User: The target is 6-phosphogluconolactonase from Kocuria.

Target sequence: MRAHDRPVPRLVPHADDDRLAEDTARRILEVLERAQDERGEATIALTGGGMGTRVIREVATHPDAQLVDWSRVNVWWSDERFLPGTDPERNGVQAADAWNESLALTWDRVHPVAGADEIDTVDAAAADYRDELAAAAAAEDSLTGLPYVDLALLSLGPDTHVASLFPGRQDVLRHDEPVFAVTDSPKPPPERVTMSLATINSADRVWLLVSGAAKADALAHIRRGTSPVAAPGSAVRGMHETLWLVTEDALPGVPQDPAEDIG

Starting nanobody, numbered sequentially along the chain: QVKLEESGGGLVQAGGSLRLSCAASGSLDSIGIMGWFRQAPGKEREFVADIKLKNDKTYYADSVKGRFTIYRDNYKNTVYLQMNSLKPEDTAVYYCNARDPAGRDQYWGQGTQVTVSS

Predicted structure:
């Protein structure tokens, strides 16, 4: 399905980080429960970052978490830092810390990126993750070479990056591989494994977290609908839903005066 | 919880071979990765090899590639490390390790000494 056939992003404002995290967690649980009602399982691609990790914690502690069969939830990462497998800066480690054994996930359905102690190069780690995606796709008889993903959850960087797709780089447009290595990242650590835009956009739903006033310029930038290379966050689109889940202090033209809030 | 029992360590001449075993017992539902680390005197513990239980995919530290092989017994909760072409630099205490798939929860064995004489 092409980008013009996809729903335009819908902006969902929240008064602060607490309400953003709580609402996002509730929405995640609804998506996962519905997916399991329809298909007997659910698949989510996670991200890192402060709010991305906090949302996982809110899911894990939410009363409605018990309505999801976590043994039938598949977990992927949209990007990962190429660091040793137990490094606290890894998105996977931070996610596991956040759910803190509160979710009954099973080992055959959680898909971490190989760590730098396990594999020699970031390119090899990307290839390894591509092989894992392909195996999951084959197990569900996918014709696209990708597993079905109900939700890809992303965080918007202050430079508009998503996953490890950084502005000003031609690899933002790369579509020859569903997952690839990034080197010389402007944000440490320099080596990352990332899903391509095409892989992210193959998800049924794509949600973009935009937390805090520091993201206001980035949010304004992606709202202008610029090129993917100039603003990678502007290019994310789910097959059937794209949400921008934002705090009010990140909205362009949202003053410190609440009377101008159009929420 | 998870208990890990290593065996198979010992003294061997350079160029020789040993096979380490690690038997896991207890609450194994969340364990998705089993493997080996080693620690030589005065050094930090370092990764040697692991195996992903969902698909038997194996990973090796660069220093042991081509010489060590990790595999498991499909009928037991046991992981093996076949160590060939051993060098004096391989001398260390070898620890079995088990982890959840994301790598957060870790369990360790007591360790087994491997000594490679020149």
């Amino acid at each position: 399905m092409r980008a013009h056939d996809r729903p335009v992003p819908r902006l969902v404002p929240h008064a602060d980080d607490d309400r953003l995290a709580e609402d996002t967690a509730r929405r995640i649980l609804e998506v996962l429960e519905r997916a399991q009602d329809e298909r007997g399982e659910a698949t989510i691609a996670l991200t890192g970052g402060g709010m991305g990790t906090r949302v996982i914690r809110e899911v894990a502690t939410h009363p409605d978490a018990q309505l999801v069969d976590w043994s039938r939830v598949n977990v992927w990462w949209s990007d990962e830092r190429f660091l040793p497998g137990t490094d606290p800066e890894r998105n996977g480690v931070q996610a596991a810390d956040a759910w803190n054994e509160s979710l009954a996930l099973t080992w055959d359905r959680v898909h971490p990126v190989a760590g730098a102690d396990e594999i020699d190069t970031v390119d090899a780690a990307a290839a390894d993750y591509r092989d894992e995606l392909a195996a999951a796709a084959a197990a569900e008889d996918s014709l696209t070479g990708l597993p079905y993903v109900d939700l890809a959850l992303l965080s918007l960087g202050p430079d508009t990056h998503v996953a490890s797709l950084f502005p000003g780089r031609q690899d933002v447009l790369r579509h020859d591989e569903p997952v690839f290595a990034v080197t010389d990242s402007p944000k440490p650590p320099p080596e990352r494994v990332t899903m391509s835009l095409a892989t992210i956009n193959s998800a049924d739903r794509v949600w973009l977290l935009v937390s805090g006033a520091a993201k206001a310029d980035a949010l304004a930038h992606i709202r202008r609908g610029t090129s993917p290379v100039a603003a990678p966050g502007s290019a994310v689109r789910g097959m059937h839903e794209t949400l921008w889940l934002v705090t009010e202090d990140a909205l362009p033209g949202v003053p410190q005066d609440p009377a101008e809030d159009i929420g | 919880q998870v208990k890990l029992e290593e065996s198979g360590g010992g003294l061997v001449q350079a160029g020789g071979s040993l096979r380490l075993s690690c038997a896991a017992s207890g609450s194994l539902d969340s364990i998705g990765i089993m493997g080996w680390f080693r620690q030589a005197p005065g050094k930090e513990r370092e990764f040697v090899a692991d195996i992903k239980l969902k698909n038997d995919k194996t990973y090796y530290a660069d220093s042991v590639k081509g010489r060590f092989t990790i595999y498991r017994d499909n009928y037991k909760n046991t992981v093996y490390l076949q160590m060939n072409s051993l060098k004096p630099e391989d001398t260390a205490v070898y620890y079995c390790n088990a982890r959840d798939p994301a790598g957060r929860d870790q369990y360790w064995g007591q360790g087994t000494q491997v000594t490679v004489s020149s």

Advisor: All structures and binding changes here are computed, not measured, and reflect how a structure prediction model rates each variant's interface.

User: The first step is G32F. The binder's Gly32, in CDR1, only grazes target Trp107. What happens?

Advisor: G32F is expected to reduce affinity sharply. No reliable pose emerges, so new contacts are unknown. There may be too little room for a ring.

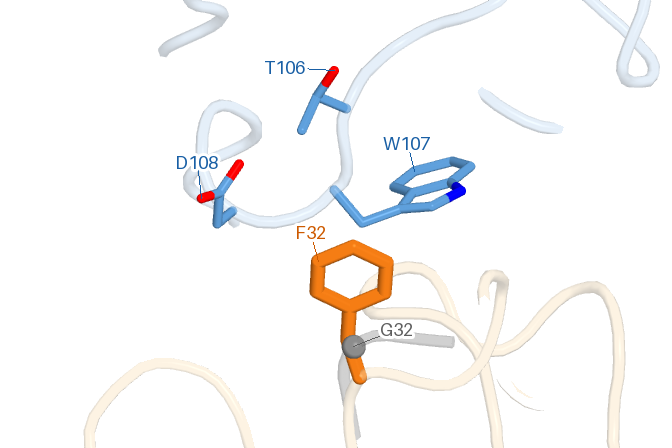
G32F near target Thr106, Trp107 and Asp108, with the old side chain gray, the new one orange and target residues blue. Only one of the repeated predictions is pictured each time, with dashes for its possible hydrogen bonds; a bond that most other predictions lack is treated as absent in the text.

User: What about R99Y? Arg99, in CDR3, forms a salt bridge with Glu118 on a target loop.

Advisor: This is a far poorer predicted binder, with an uncertain placement. Neutral tyrosine cannot make that salt bridge, which probably accounts for the loss.

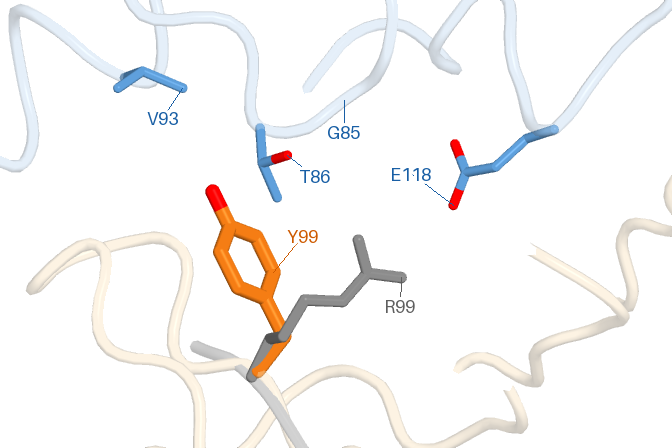
R99Y laid onto the earlier design's pose, with target Gly85, Thr86, Val93 and Glu118.

User: And G32I, at the glycine that brushes target Trp107?

Advisor: It is predicted to destabilize the complex greatly, and the pose is unresolved. Both aromatic and branched replacements fare badly, suggesting that the loop needs glycine's small size or backbone freedom.

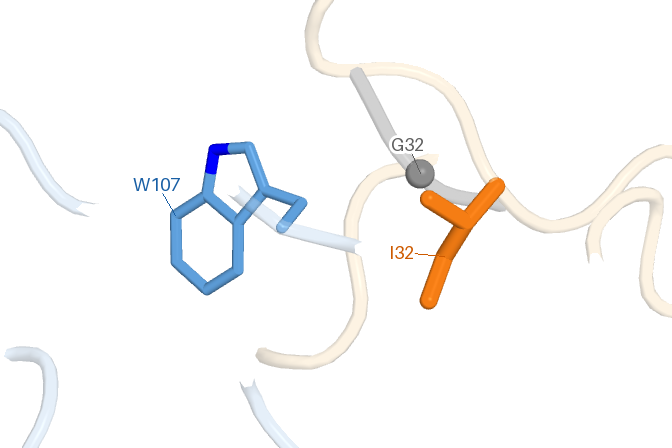
G32I beside target Trp107.

User: How does Y59L fare? Tyr59, in CDR2, rests against target Ala114, Glu118 and Asp128, and hydrogen bonds to Asp128.

Advisor: Expect a much weaker binder, with no dependable pose. Leucine lacks both the flat ring and the hydroxyl, so it probably gives up packing along with the hydrogen bond.

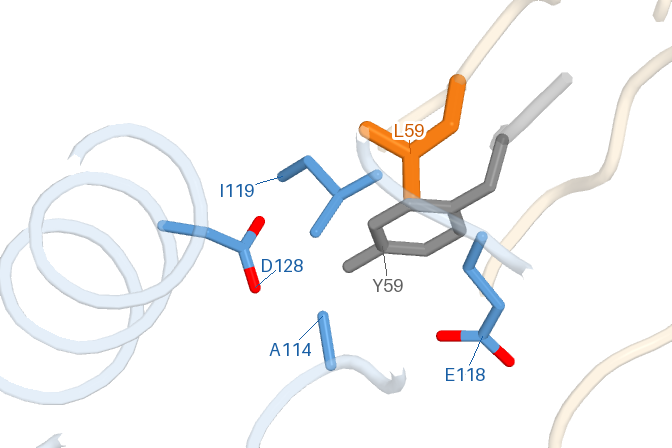
Y59L among target Ala114, Glu118, Ile119 and Asp128.

User: What if Y59R replaces that same tyrosine, with its contacts to target Ala114, Glu118 and Asp128?

Advisor: Binding is predicted to be severely impaired, and the model cannot settle on a placement. Even between two acids, a positive charge seems no substitute for tyrosine's shape.

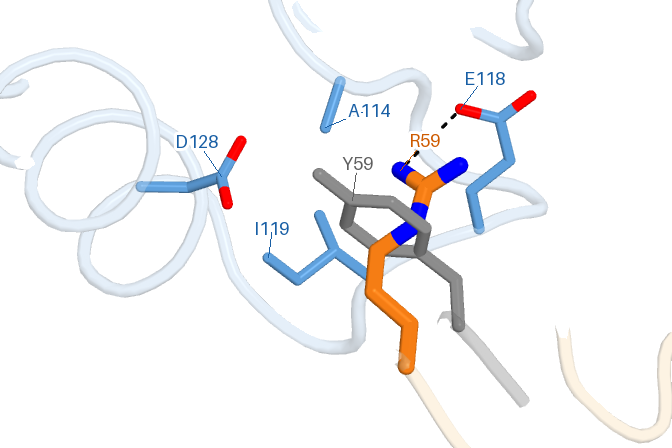
Y59R among target Ala114, Glu118, Ile119 and Asp128.

User: What does Q106Y do? The binder's Gln106, in CDR3, makes slight contact with target Thr86.

Advisor: A large reduction in affinity is expected. The pose is uncertain, and such a light original contact does not explain the drop.

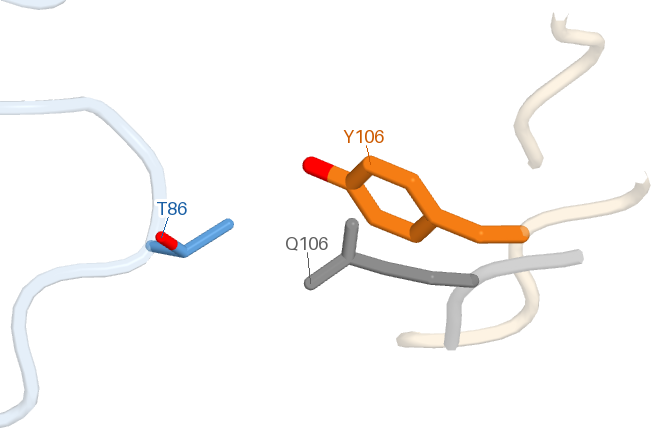
Q106Y beside target Thr86.

User: The next step is G103M. Gly103, also in CDR3, just skims target Thr86.

Advisor: G103M is a poorer predicted binder, without a trustworthy pose. A side chain here may crowd the target loop or alter the bend of CDR3.

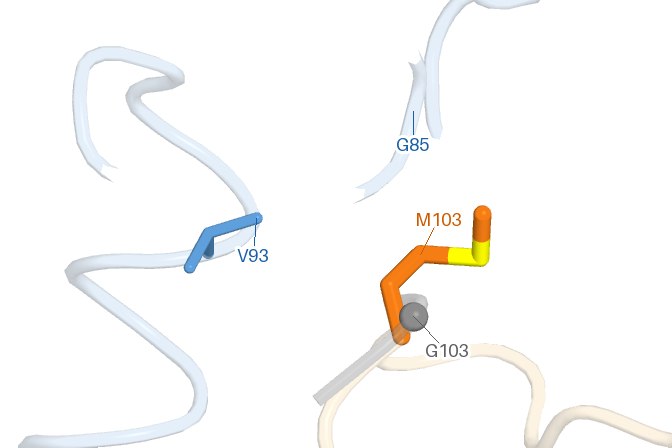
G103M near target Gly85 and Val93.

User: And D50W? Asp50, in CDR2, lies against target Glu118, putting two negative charges close together.

Advisor: The mutation is predicted to destabilize the complex strongly, leaving no clear pose. It removes a like charge, but tryptophan may be too bulky for this spot.

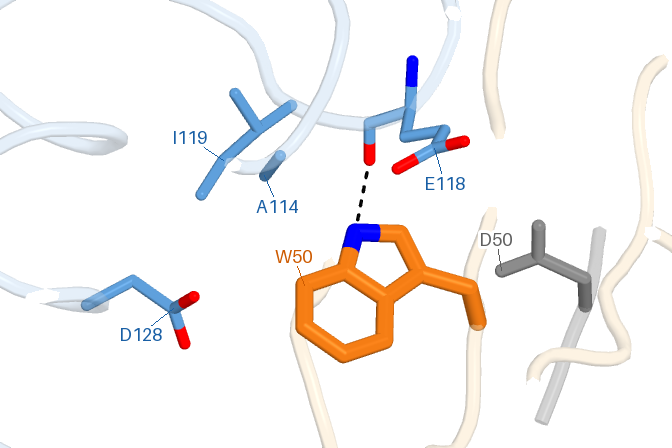
D50W among target Ala114, Glu118, Ile119 and Asp128.

User: What about K54R+P101R? In CDR2, Lys54 contacts target Trp107 and Asp108, hydrogen bonds to His111 and the Val110 backbone, and forms a salt bridge with Glu132. In CDR3, Pro101 sits against target Trp107 and Val110.

Advisor: Together they are expected to give a far weaker binder, with no credible placement. Losing proline's rigid, nonpolar ring could matter, but the two mutations cannot be separated here.

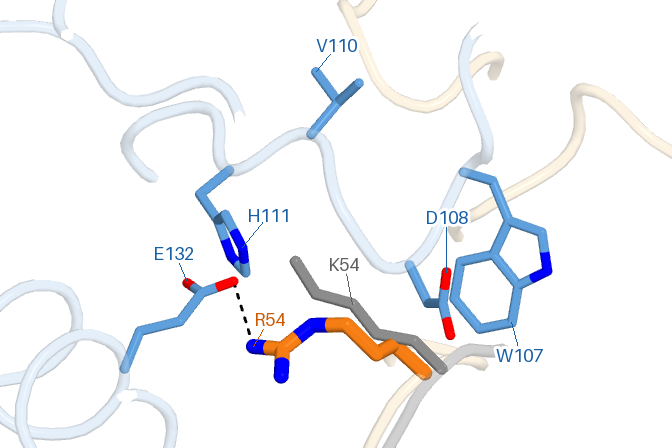
K54R near target Trp107, Asp108, Val110, His111 and Glu132.

User: How about D105K? Asp105, in CDR3, presses against the like-charged Glu101 on a target loop.

Advisor: D105K is predicted to improve binding, and it is carried forward in the best design so far. Lys105 keeps the contact with Glu101 and adds a salt bridge, while the binder's Arg104 stops packing against target Asn100. Relief of charge repulsion is the likely benefit.

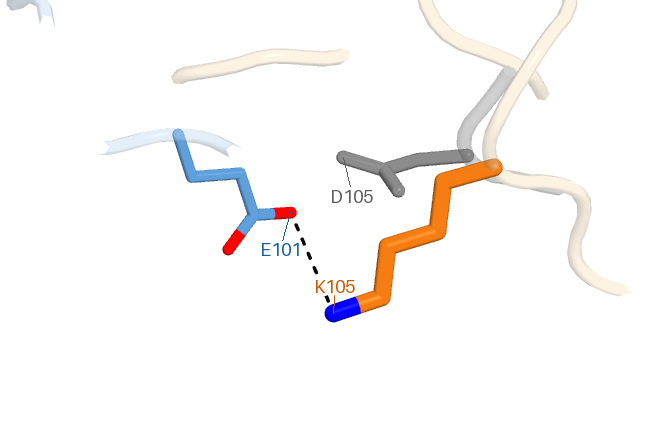
D105K beside target Glu101.

User: On that design, what does D29L do? Asp29, in CDR1, lightly touches target Trp107.

Advisor: It is expected to reduce affinity steeply relative to the best design so far. The placement is unreliable, and the faint original contact offers no explanation.

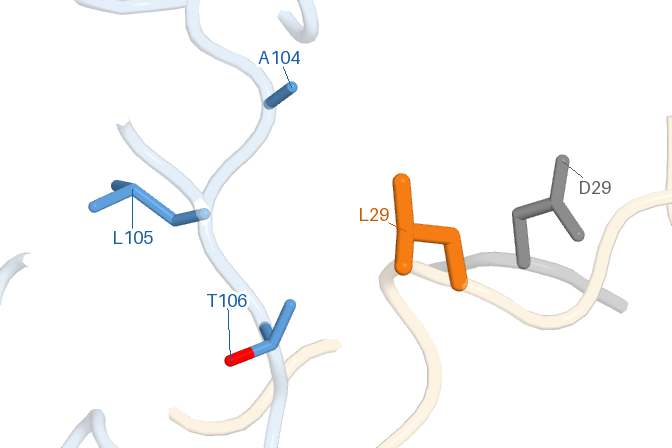
D29L near target Ala104, Leu105 and Thr106.

User: And R104I? The binder's Arg104, in CDR3, lies along Ala96 and Asp97 of a target helix.

Advisor: This variant is a much poorer predicted binder, and its pose is in doubt. Short, branched isoleucine probably lacks the reach and charge that suit arginine to this acidic surface.

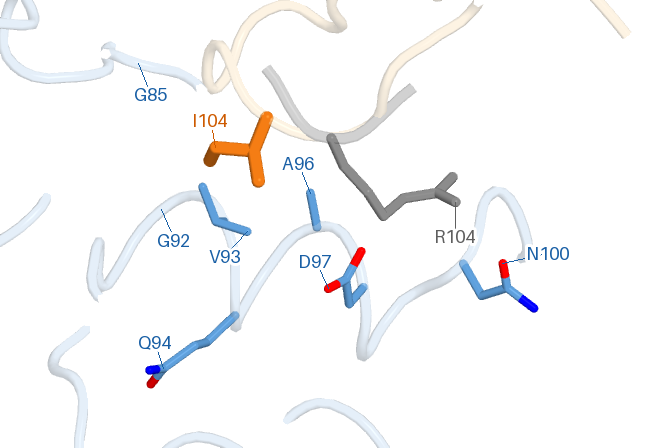
R104I near target Ala96, Asp97 and Asn100.

User: What happens with K52R? In the best design so far, Lys52 of CDR2 hardly reaches target Glu118.

Advisor: K52R is expected to enhance affinity greatly, so it joins D105K in the best design so far. Arg52 forms a salt bridge with Glu118, and the backbone of binder Ile31 gains a hydrogen bond to target Trp107. Arginine's longer reach and broad charged tip likely engage the acid better.

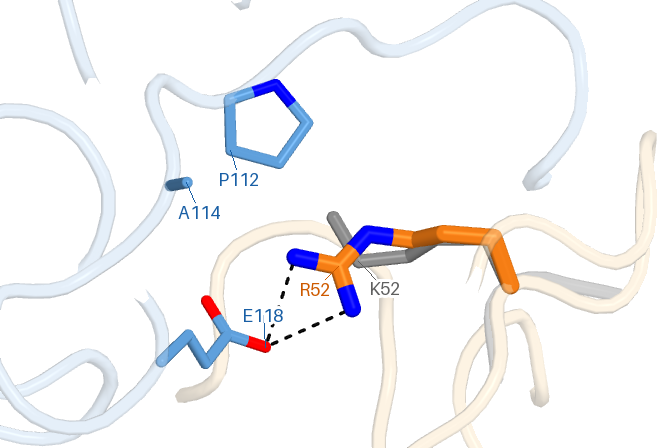
K52R near target Pro112, Ala114 and Glu118.

User: What about G103H? The binder's Gly103 now brushes target Gly85 and Thr86.

Advisor: The complex is predicted to be heavily destabilized, with no convincing pose. As with methionine, the inference is that this bend needs glycine's flexibility or has little spare room.

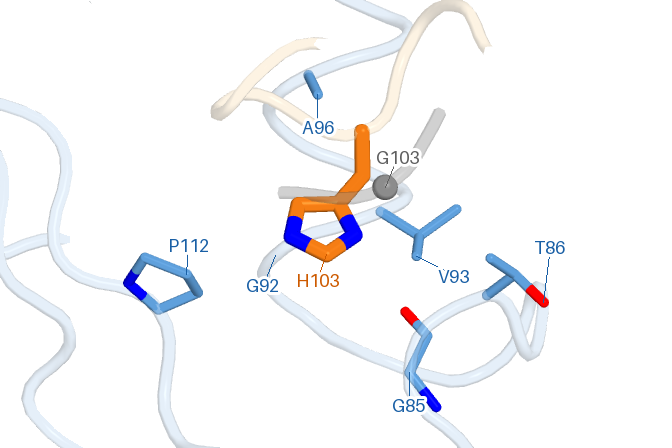
G103H laid onto the earlier design's pose, near target Gly85, Thr86 and Val93.

User: And K105L? The binder's Lys105 currently rests against target Glu101.

Advisor: Predicted binding is essentially unchanged, so lysine stays. Leu105 only grazes Glu101, and the hydrogen bond from binder Ile31 to target Trp107 disappears. That a neutral residue does about as well suggests the earlier gain came mainly from removing aspartate's charge.

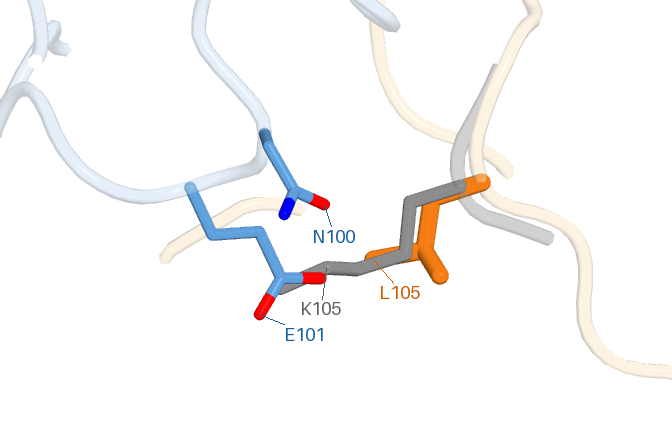
K105L near target Asn100 and Glu101.

User: What does K54R+A102P do? The binder's Lys54 contacts target Trp107 and Asp108, hydrogen bonds to His111 and pairs with Glu132. Ala102, in CDR3, touches target Gly92.

Advisor: The pair is predicted to stabilize the complex substantially, and both mutations are kept. Arg54 retains the Glu132 salt bridge and the Asp108 contact, adding a hydrogen bond to the Asp108 backbone but leaving Trp107 and His111. Pro102 nestles against target Gly92, Ala96, Trp107 and Val110.

Elsewhere, binder Asp100 now contacts target Trp107, and Arg104 gains a hydrogen bond to target Asn100 and a salt bridge with Glu101. Binder Ile31 and Leu53 lose their links to Trp107, and Pro101 leaves Val110.

Proline may fill a nonpolar patch while stiffening CDR3, though neither mutation can be credited alone. Since Arg54 is accommodated here, P101R is the likelier cause of the earlier pair's loss.

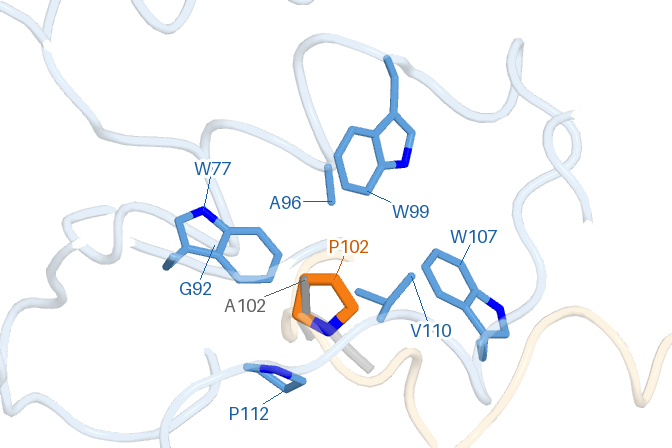
A102P among target Gly92, Ala96, Trp107 and Val110.

User: Which design is best overall?

Advisor: The one carrying K52R+K54R+A102P+D105K. It is expected to be a much stronger binder than the starting nanobody, and its interface is modelled with confidence.

Final sequence: QVKLEESGGGLVQAGGSLRLSCAASGSLDSIGIMGWFRQAPGKEREFVADIRLRNDKTYYADSVKGRFTIYRDNYKNTVYLQMNSLKPEDTAVYYCNARDPPGRKQYWGQGTQVTVSS

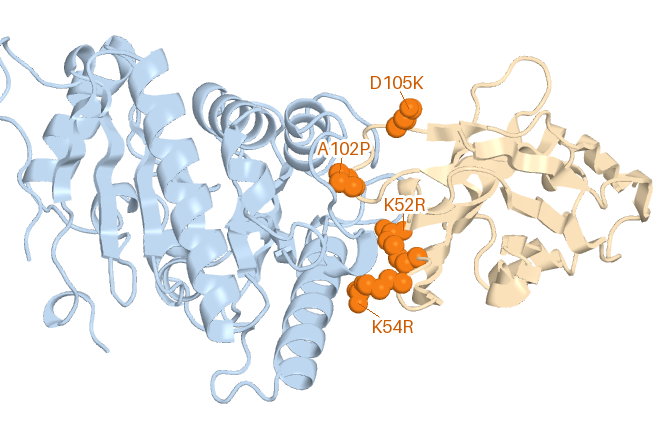
The whole final complex, with the target pale blue, the binder pale orange and side chains that differ from the start as orange spheres.

User: What does this target want from a binder?

Advisor: The predictions favor positive side chains facing its acids. Binder Arg52 and Arg99 pair with target Glu118, Arg54 with Glu132, and Arg104 with Asp97 and Glu101. Lys57 and framework Lys65 also pair with target Asp128 and Asp120, though neither is varied. At binder position 105, avoiding a negative charge seems to matter more than supplying a positive one.

Shape counts too. The predictions favor tyrosine at binder position 59, for its packing and its hydrogen bond to target Asp128. They also favor compact prolines at 101 and 102 against target Trp107, although the evidence for those comes from paired mutations.

They disfavor bulky replacements for binder Gly32, Gly103 and Asp50, swapping Arg99 or Arg104 for uncharged residues, and the mutations D29L and Q106Y. A light contact does not necessarily mean there is room to grow.